Client: My target is arginine N-succinyltransferase from Moraxellaceae: MMIVRHAAHRDLDDIYRLAQRAGESGIGLTSLPQNKEILAERITRTTNTLAGLAEKEDASYLFVLEDTTAQKIVGVSAIEVAVGLREPFYNFRIAKQVHASKALDVYKTLDTLYLSNDHTGCSELCTLFLDPEYRVNQNGKFLSKVRFLFIAAFRRYFEERLIAEMRGFSDANGFSPFWDALGNHFFNMDFAAADYLSGVGQKAFIAELMPRFPLYVDLLPNEARAVIAEVHPQTKPAAKVLMSEGLKYQGYVDIFDAGPTLEANTADLRAVKESRLLKVNIAEQIERAEVQYLVANDEYQDYCVLLINNKLQDNNNLLMTAEQAQALNVAEGDEVRVLALEKMENH

My starting design is an 87-residue minibinder: MTIYELMKKIFNLALSLMLTLQRGRGEEAERQMDEDLAEMRELMDELEAAAARTDDEDLREDAEKQLDAARIFREDFDARRAARRAQ

Folding the sequences together gives this model.
């Protein structure tokens, strides 16, 4: 049975193996570094957050996807409660600048990249990785979308604005045209080193080296311009999932690879509008629905989520097997939070 | 030089100018900025001539866009440099 739950310290070795596998795929994952001490600290932040012991600046939720049959952690995803409150959070805002010159008899509108802290204090979706062998049975959507269901259930712990940074374009060899044109010149380090420093939260000193002069987009080499706001090919499915839940590109890009920042108001998320509390009815035989549902207990500390295809009994009741109810630690008549995995089309 | 190589050199000079204005002070920084501005002007003239000669319409359009941005960058740079001197 596949479940999503909070990470615990017993998961550290498996999470470290996932970090290694993410690095081997050629996609750097800024918030899942290959460092056991940092990963253990990440798990401690989650434990402290759930216990009410973390300051807002440090509050974080790390989730794991567990194959309970194999007793193996096969994926991770996370939410940072509020970014940029200990170290500055930087991205580029793409802003229009009007230039009018009497000497040249010219009126032109230009796009600029402007270093920004506009997302300071936002909640952030981050750290999504699924073992390639488990990229089946909607596990990727399951692992990603549980974060929205958690926010819907425990909304008071999250900020009004929610963001996700999408990995920007790089080629099959890991070459980033945007990094090559811009970041490489300011930091005198390779992309992997910069990605590592960003992943360990040391992003602020990088911004000190960046120009405070607006960068005209049309001044950039064509190959760097072409990838502004371009999602990495392997990350396109993940970006589509986030957009289906209500996140949008709003003209902010990463300072390293120009990957887009997606954002939403938390109140506007599909999970907040459409998830519902249903009562559990335990049954031995349950009709299979075409629609899959995320089903969570409503436990903050002992949070557990299943992906099921059980047919809904009615608007107020969910049929579950005894095995499914036991996995969620719920009994007959208990409430569970339910969200259809995909947005339902109106026919 | 190819149009592509000219465009890269022009961008790299713009980066050098930005860094020198941000981090540099004194006579050496002023000399470096004067040298870079002069070289940038020469490369912009060469790019304009090369863009006029090429049969590649996409490359000509890219070069003309960069030249427009480079002219605006130079005006912005000169204004910022003058403001710093007045302090």
């Amino acid at each position: 049975m596949m479940i999503v739950r909070h990470a615990a310290h017993r998961d550290l070795d498996d999470i470290y193996r996932l970090a290694q596998r993410a690095g081997e795929s050629g996609i750097g994952l800024t918030s899942l570094p290959q460092n056991k001490e940092i990963l253990a600290e990440r798990i401690t932040r989650t434990t402290n957050t759930l216990a009410g012991l973390a300051e807002k600046e440090d509050a974080s939720y790390l989730f794991v996807l567990e194959d309970t049959t194999a007793q193996k952690i096969v994926g991770v995803s996370a939410i940072e409660v509020a970014v940029g409150l200990r170290e500055p959070f930087y991205n580029f805002r793409i802003a229009k600048q009007v230039h009018a010159s009497k000497a040249l008899d010219v009126y032109k509108t230009l796009d600029t990249l402007y270093l920004s802290n506009d997302h300071t204090g936002c909640s952030e979706l981050c750290t999504l990785f699924l073992d390639p062998e488990y990229r089946v049975n909607q596990n990727g959507k399951f692992l990603s979308k549980v974060r929205f269901l958690f926010i819907a259930a425990f909304r008071r712990y999250f900020e009004e604005r929610l963001i996700a940074e999408m990995r920007g374009f790089s080629d099959a060899n890991g070459f980033s045209p945007f990094w090559d044109a811009l970041g490489n010149h300011f930091f005198n380090m390779d992309f992997a080193a910069a990605d590592y420093l960003s992943g360990v939260g040391q992003k602020a000193f990088i911004a000190e080296l960046m120009p405070r002069f607006p960068l005209y987009v049309d001044l950039l080499p064509n190959e760097a311009r072409a990838v502004i706001a371009e999602v990495h090919p392997q990350t396109k499915p993940a970006a589509k999932v986030l957009m289906s839940e209500g996140l949008k590109y709003q003209g902010y890009v990463d300072i390293f690879d120009a990957g887009p920042t997606l954002e939403a108001n938390t109140a506007d998320l599909r999970a907040v509008k459409e998830s519902r509390l249903l009562k559990v009815n335990i049954a031995e035989q349950i009709e299979r629905a075409e629609v899959q549902y995320l089903v969570a207990n409503d436990e903050y500390q002992d949070y557990c989520v299943l992906l099921i295809n059980n047919k809904l009994q009615d608007n107020n009741n969910l049929l579950m097997t005894a095995e499914q109810a036991q996995a969620l630690n719920v009994a007959e008549g208990d409430e569970v939070r339910v969200l259809a995995l995909e947005k339902m089309e109106n026919h | 030089m190819t149009i592509y190589e000219l465009m890269k050199k022009i961008f790299n000079l713009a980066l050098s100018l930005m860094l020198t204005l941000q981090r540099g002070r004194g006579e050496e920084a002023e000399r470096q900025m004067d040298e870079d501005l002069a070289e940038m002007r020469e490369l912009m003239d060469e790019l304009e001539a090369a863009a006029a000669r090429t049969d590649d319409e996409d490359l000509r359009e890219d070069a003309e866009k960069q030249l427009d941005a480079a002219r605006i960058f130079r005006e912005d740079f000169d204004a910022r440099r003058a403001a710093r001197r007045a302090q």

How does it sit?

Consultant: The structures and binding effects here are all computed, not measured. On binder helix 1, F11, L15, M18 and L19 cover a largely hydrophobic target surface including F186, F213 and L219, while Q22 and R23 hydrogen-bond to the target's backbone. On helix 3, A69, I72 and F73 gather around target Y216 and L219, and D68 forms a salt bridge with target K108.

Client: Binder F73 touches target F213, Y216 and L219. Say what F73S does to the interaction.

Consultant: It is predicted to loosen it greatly, and the mutant has no reliable placement. Serine may be too small to support this patch. The starting design remains our template.

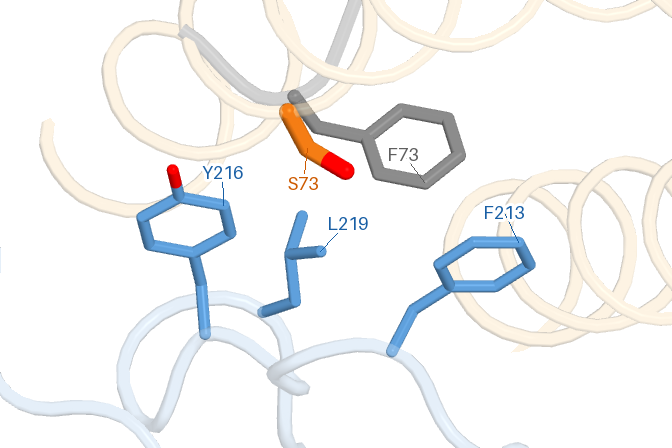
F73S near target F213, Y216 and L219, with the old side chain gray, the new one orange and target residues blue. Here and below, any dashes link polar atoms that lie close in one sampled model; the text follows the consensus of the predictions, so the two can differ.

Client: Binder L19 touches target F186, R23 bonds to the L209 backbone, and I72 meets H99, L110 and Y216. Would L19W+R23Y+I72F help or hurt?

Consultant: Help, by prediction. W19 stays on target F186, Y23 bonds to the E208 and L209 backbones, and F72 rests on L110 and Y216. The aromatic rings may fill the interface better, though no single substitution can take the credit. This mutant becomes the template.

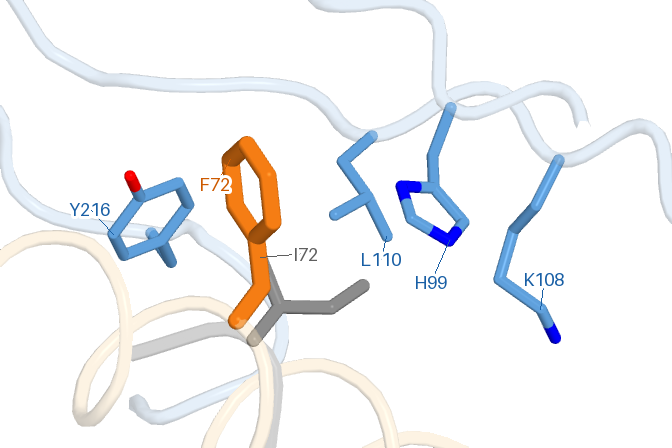
I72F near target H99, K108, L110 and Y216.

Client: R80, on helix 3, leans on target F213. What consequence does R80W have?

Consultant: Predicted binding becomes stronger. W80 reaches both F213 and P214, its broad ring probably suiting this nonpolar stretch of target loop. It joins the template.

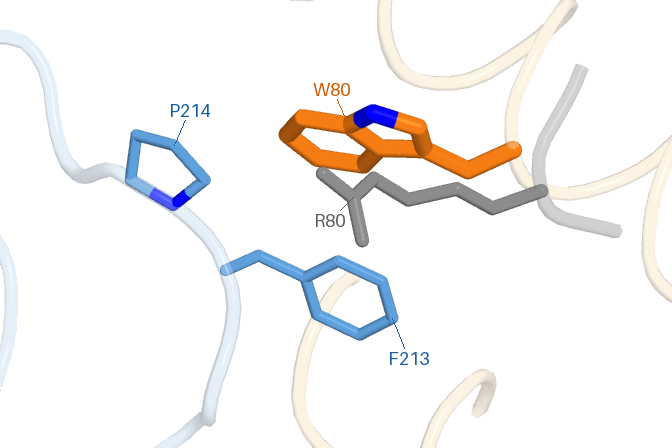
R80W beside target F213 and P214.

Client: Binder Q22 touches target P211 and R212, bonding to the latter's backbone, and A70 grazes L219. Would the binder bind better or worse after Q22E+A70I?

Consultant: Worse, the prediction suggests. I70 settles against target L219, but E22 keeps only P211. Glutamate lacks glutamine's hydrogen-bond donor, which could matter, although I70 may share the blame. Neither is kept.

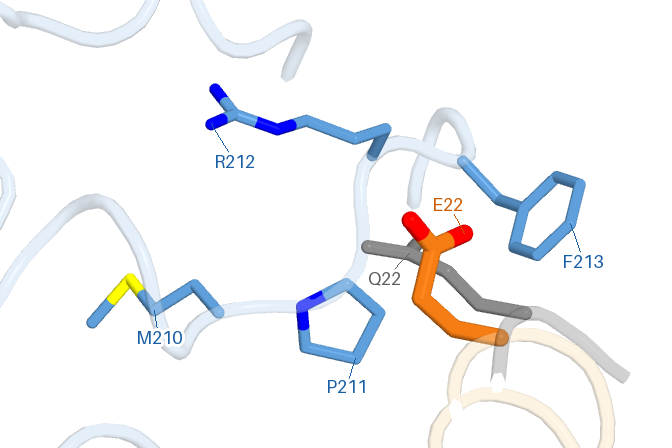
Q22E beside target M210, P211, R212 and F213.

Client: Binder W80 covers target F213 and P214. What does W80L do to the interaction?

Consultant: It loosens the modelled interaction. L80 retains target F213 but loses P214, suggesting that a smaller hydrophobic side chain cannot span both. W80 stays.

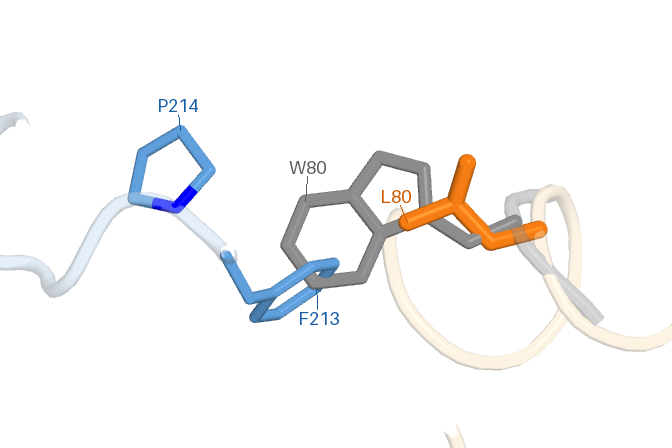
W80L beside target F213 and P214.

Client: K65, on helix 3, sits near the target's similarly charged R225. Would K65Y help or hurt?

Consultant: Neither, really, as predicted. Y65 lies against target D218, but removing the apparent repulsion brings no clear gain. The template keeps K65.

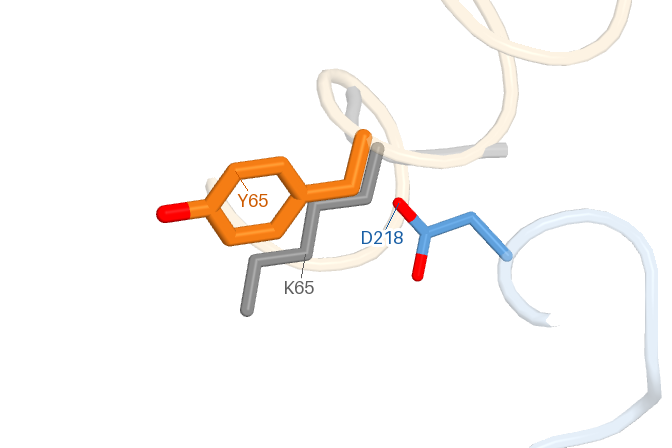
K65Y beside target D218.

Client: Binder F11 contacts target A181, L215, L219, L220 and P221, while S16 hardly reaches H185. What follows from F11L+S16N?

Consultant: Computed binding becomes stronger. L11 keeps target A181, L219 and L220, and binder N16 and N12 both gain hydrogen bonds to target H185. Leucine seems sufficient here and the amides may secure the histidine, but their effects aren't separated. Both substitutions enter the template.

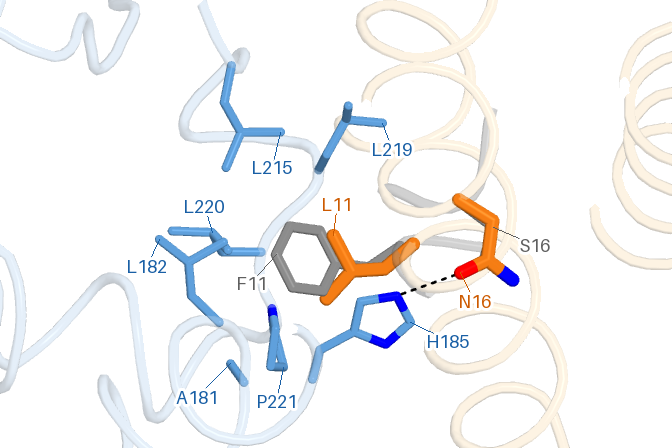
F11L+S16N near target A181, H185, L219 and L220.

Client: Binder W19 touches target F186, F72 meets H99, K108, L110 and Y216, and W80 covers F213 and P214. Better or worse after W19L+F72I+W80R?

Consultant: Far worse, by prediction. L19 touches target F186 and P211, I72 loses K108, and R80 loses P214. Given the earlier single substitutions at 80, losing that tryptophan probably contributes. The template keeps all three aromatics.

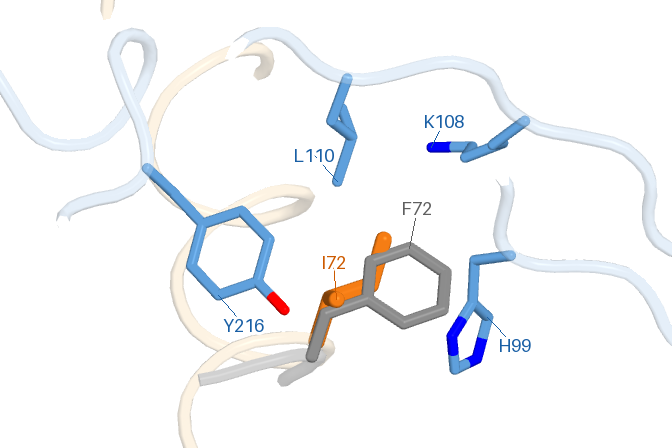
F72I near target H99, K108, L110 and Y216.

Client: Binder Y23 bonds to the target's E208 backbone, K65 touches D218, and F73 rests on Y216 and L219. Say what Y23F+K65H+F73D does.

Consultant: Nothing notable; the predicted interaction holds. F23 trades its hydrogen bond for contact along target E208 to P211, H65 only brushes D218, and D73 still meets Y216 and L219. So position 73 needn't be aromatic in this setting, though F23 might be offsetting a cost. The template is unchanged.

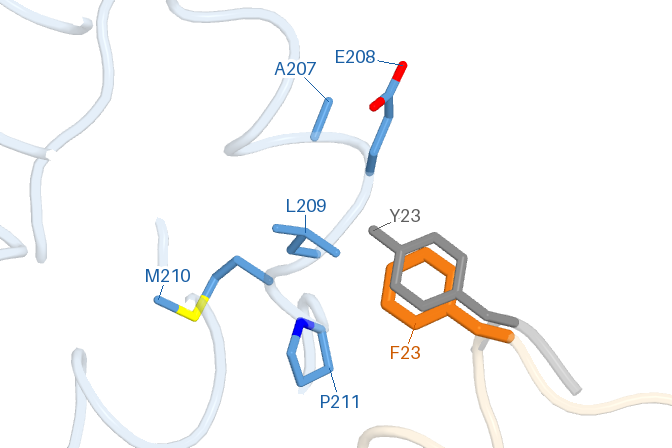
Y23F beside target E208, L209, M210 and P211.

Client: Binder L21 touches target F213, F72 sits among H99, K108, L110 and Y216, and D76 hydrogen-bonds to Q97 and Y216. Would L21M+F72E+D76L help or hurt?

Consultant: It is expected to hurt. M21 keeps target F213 and E72 adds a salt bridge to K108 and a hydrogen bond to H99, but L76 cannot make aspartate's bonds. Losing those, or the ring at 72, may outweigh the gains. None is carried forward.

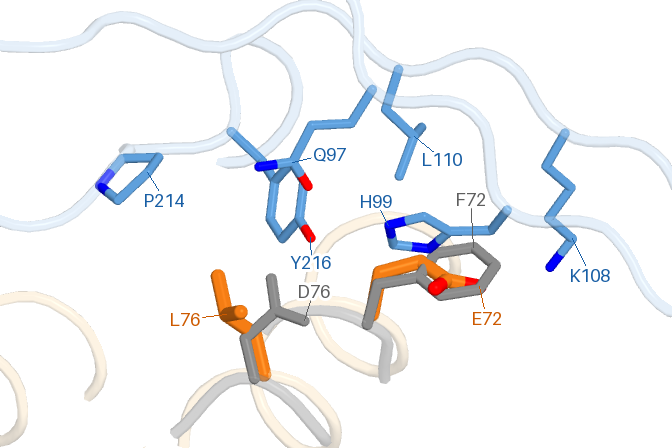
F72E+D76L near target Q97, H99, K108 and Y216.

Client: Binder N12 bonds to target H185, and Q66 to the L219 backbone. What consequence does N12R+Q66N have?

Consultant: Essentially none; predicted binding is unchanged. R12 touches target H185 without the hydrogen bond, and the shorter N66 bonds to the D218 backbone instead. These polar contacts appear adaptable. The template stands.

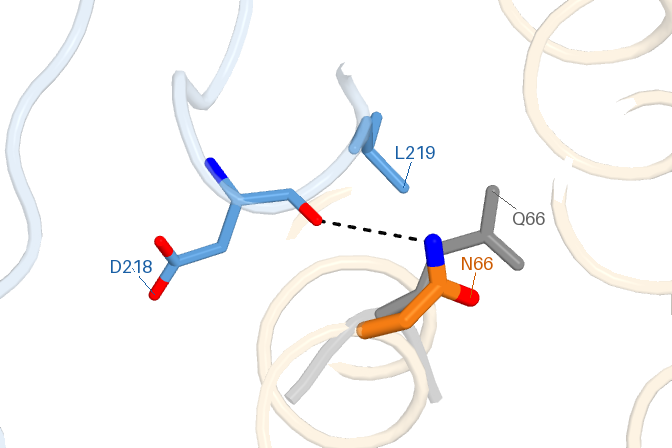
Q66N beside target D218 and L219.

Client: Binder D76 bridges target Q97 and Y216. Would binding be better or worse after D76Y alone?

Consultant: Much worse, as modelled. Y76 lies against target Q97, but both hydrogen bonds are gone. A short carboxylate apparently fits between these partners in a way a bulky ring cannot. D76 stays.

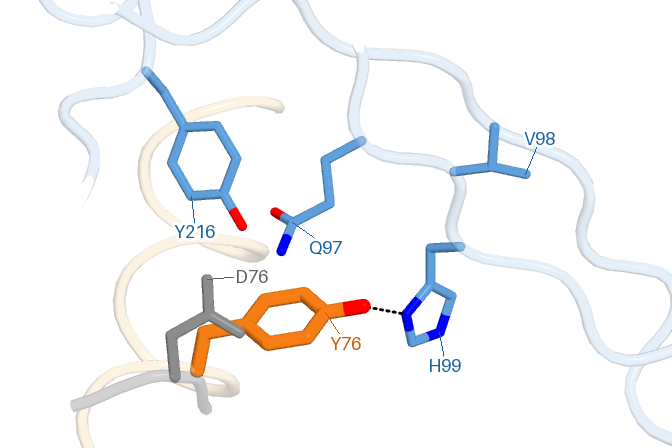
D76Y near target Q97, H99 and Y216.

Client: Binder N12 bonds to target H185, Q22 to the R212 backbone, and D76 to Q97 and Y216. What does N12G+Q22I+D76S do to the interaction?

Consultant: It loosens the predicted interaction sharply. G12 scarcely reaches target H185, I22 touches R212 and F213 without bonding, and S76 bonds only to Y216. Several lost hydrogen bonds plausibly add up, and the mutant is set aside.

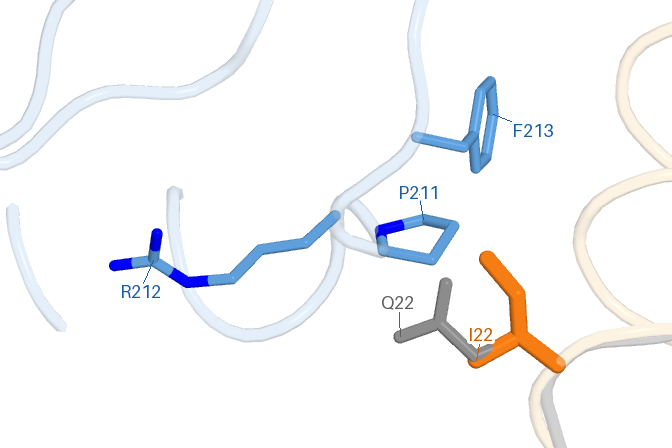
Q22I near target P211, R212 and F213, with the old binder laid onto the new pose.

Client: Binder L15 nestles among target L182, H185, F186 and L215, and Y23 bonds to the E208 backbone. Would L15V+Y23H help or hurt?

Consultant: Hurt, according to the prediction. V15 keeps only target F186, H23 just grazes E208, and binder W19 loses its contact with target F186. Both replacements may be too short for their sites. Neither is adopted.

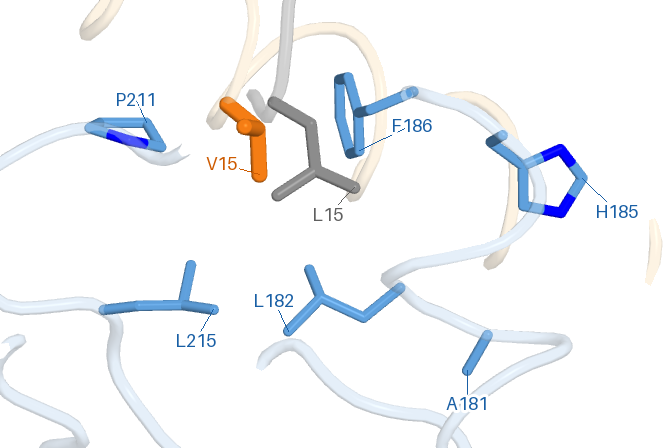
L15V near target L182, H185, F186 and L215.

Client: Binder Y4 skims target E223, Q22 holds P211 and R212, and K65 touches D218. What consequence does Y4K+Q22L+K65R have?

Consultant: Computed binding becomes weaker. K4 gains a salt bridge to target E223, but L22 shifts to F213 without the backbone bond, and R65 comes against the positive R225. The lost bond or the repulsion could be responsible. The template stays.

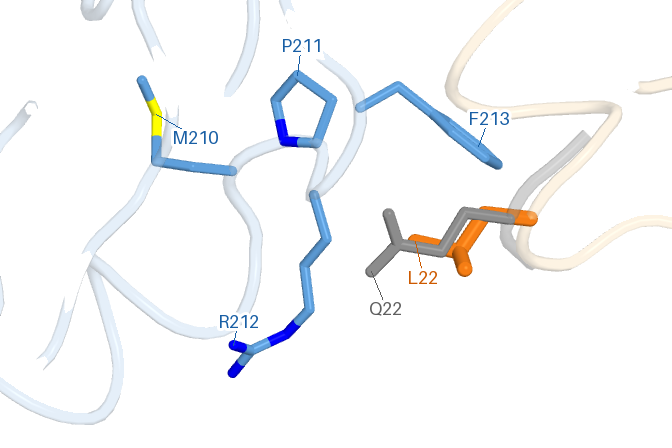
Q22L beside target M210, P211, R212 and F213.

Client: Binder A69 lies against target Y216, D218 and L219. Better or worse after A69I?

Consultant: Worse, in the prediction. I69 adds target L110, but binder Q66 loses its bond to the target's L219 backbone, and binder F73 loses contact with that leucine. The extra bulk probably nudges helix 3 out of place. A69 is retained.

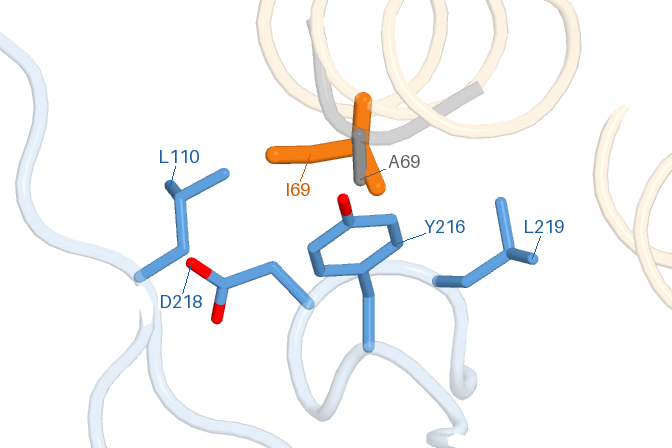
A69I near target L110, Y216, D218 and L219.

Client: Which design comes out best?

Consultant: The template carrying F11L+S16N+L19W+R23Y+I72F+R80W, which has a confidently modelled interface and is predicted to bind far better than the start: MTIYELMKKILNLALNLMWTLQYGRGEEAERQMDEDLAEMRELMDELEAAAARTDDEDLREDAEKQLDAARFFREDFDAWRAARRAQ

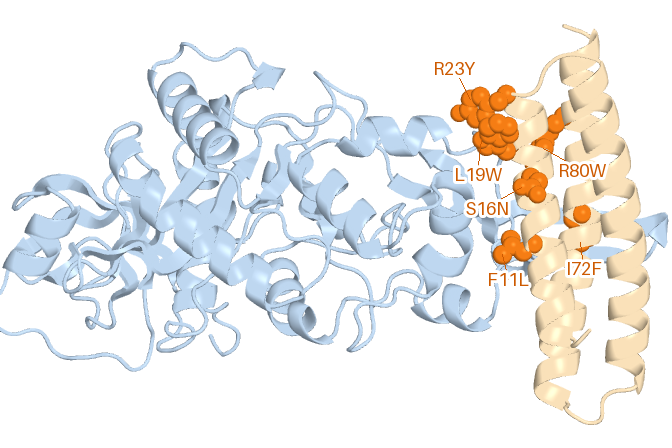
The final complex, with the target pale blue, the binder pale orange and side chains that differ from the start as orange spheres.

Client: What does this target want from a binder?

Consultant: On helix 1, the predictions favor hydrophobic L11, L15, M18 and W19 over the target surface around F186, L215 and L219. Beside them they favor hydrogen bonding, from N16 to target H185 and from Q22 and Y23 to the target's backbone, though that evidence comes from combined substitutions.

On helix 3, the clearest preferences are a small alanine at 69, aspartate at 76 bonding to target Q97 and Y216, and a broad tryptophan at 80 across target F213 and P214. Phenylalanine at 72 belongs to a favorable combination, while binder positions 12, 65 and 66 look more tolerant.

The predictions argue against bulk at 69, serine at 73, leucine or arginine at 80, and giving up the hydrogen bonds at 76. Less directly, they disfavor replacing Q22 or shortening L15. A new salt bridge doesn't rescue the mutants that surrender the bonds at 22 or 76.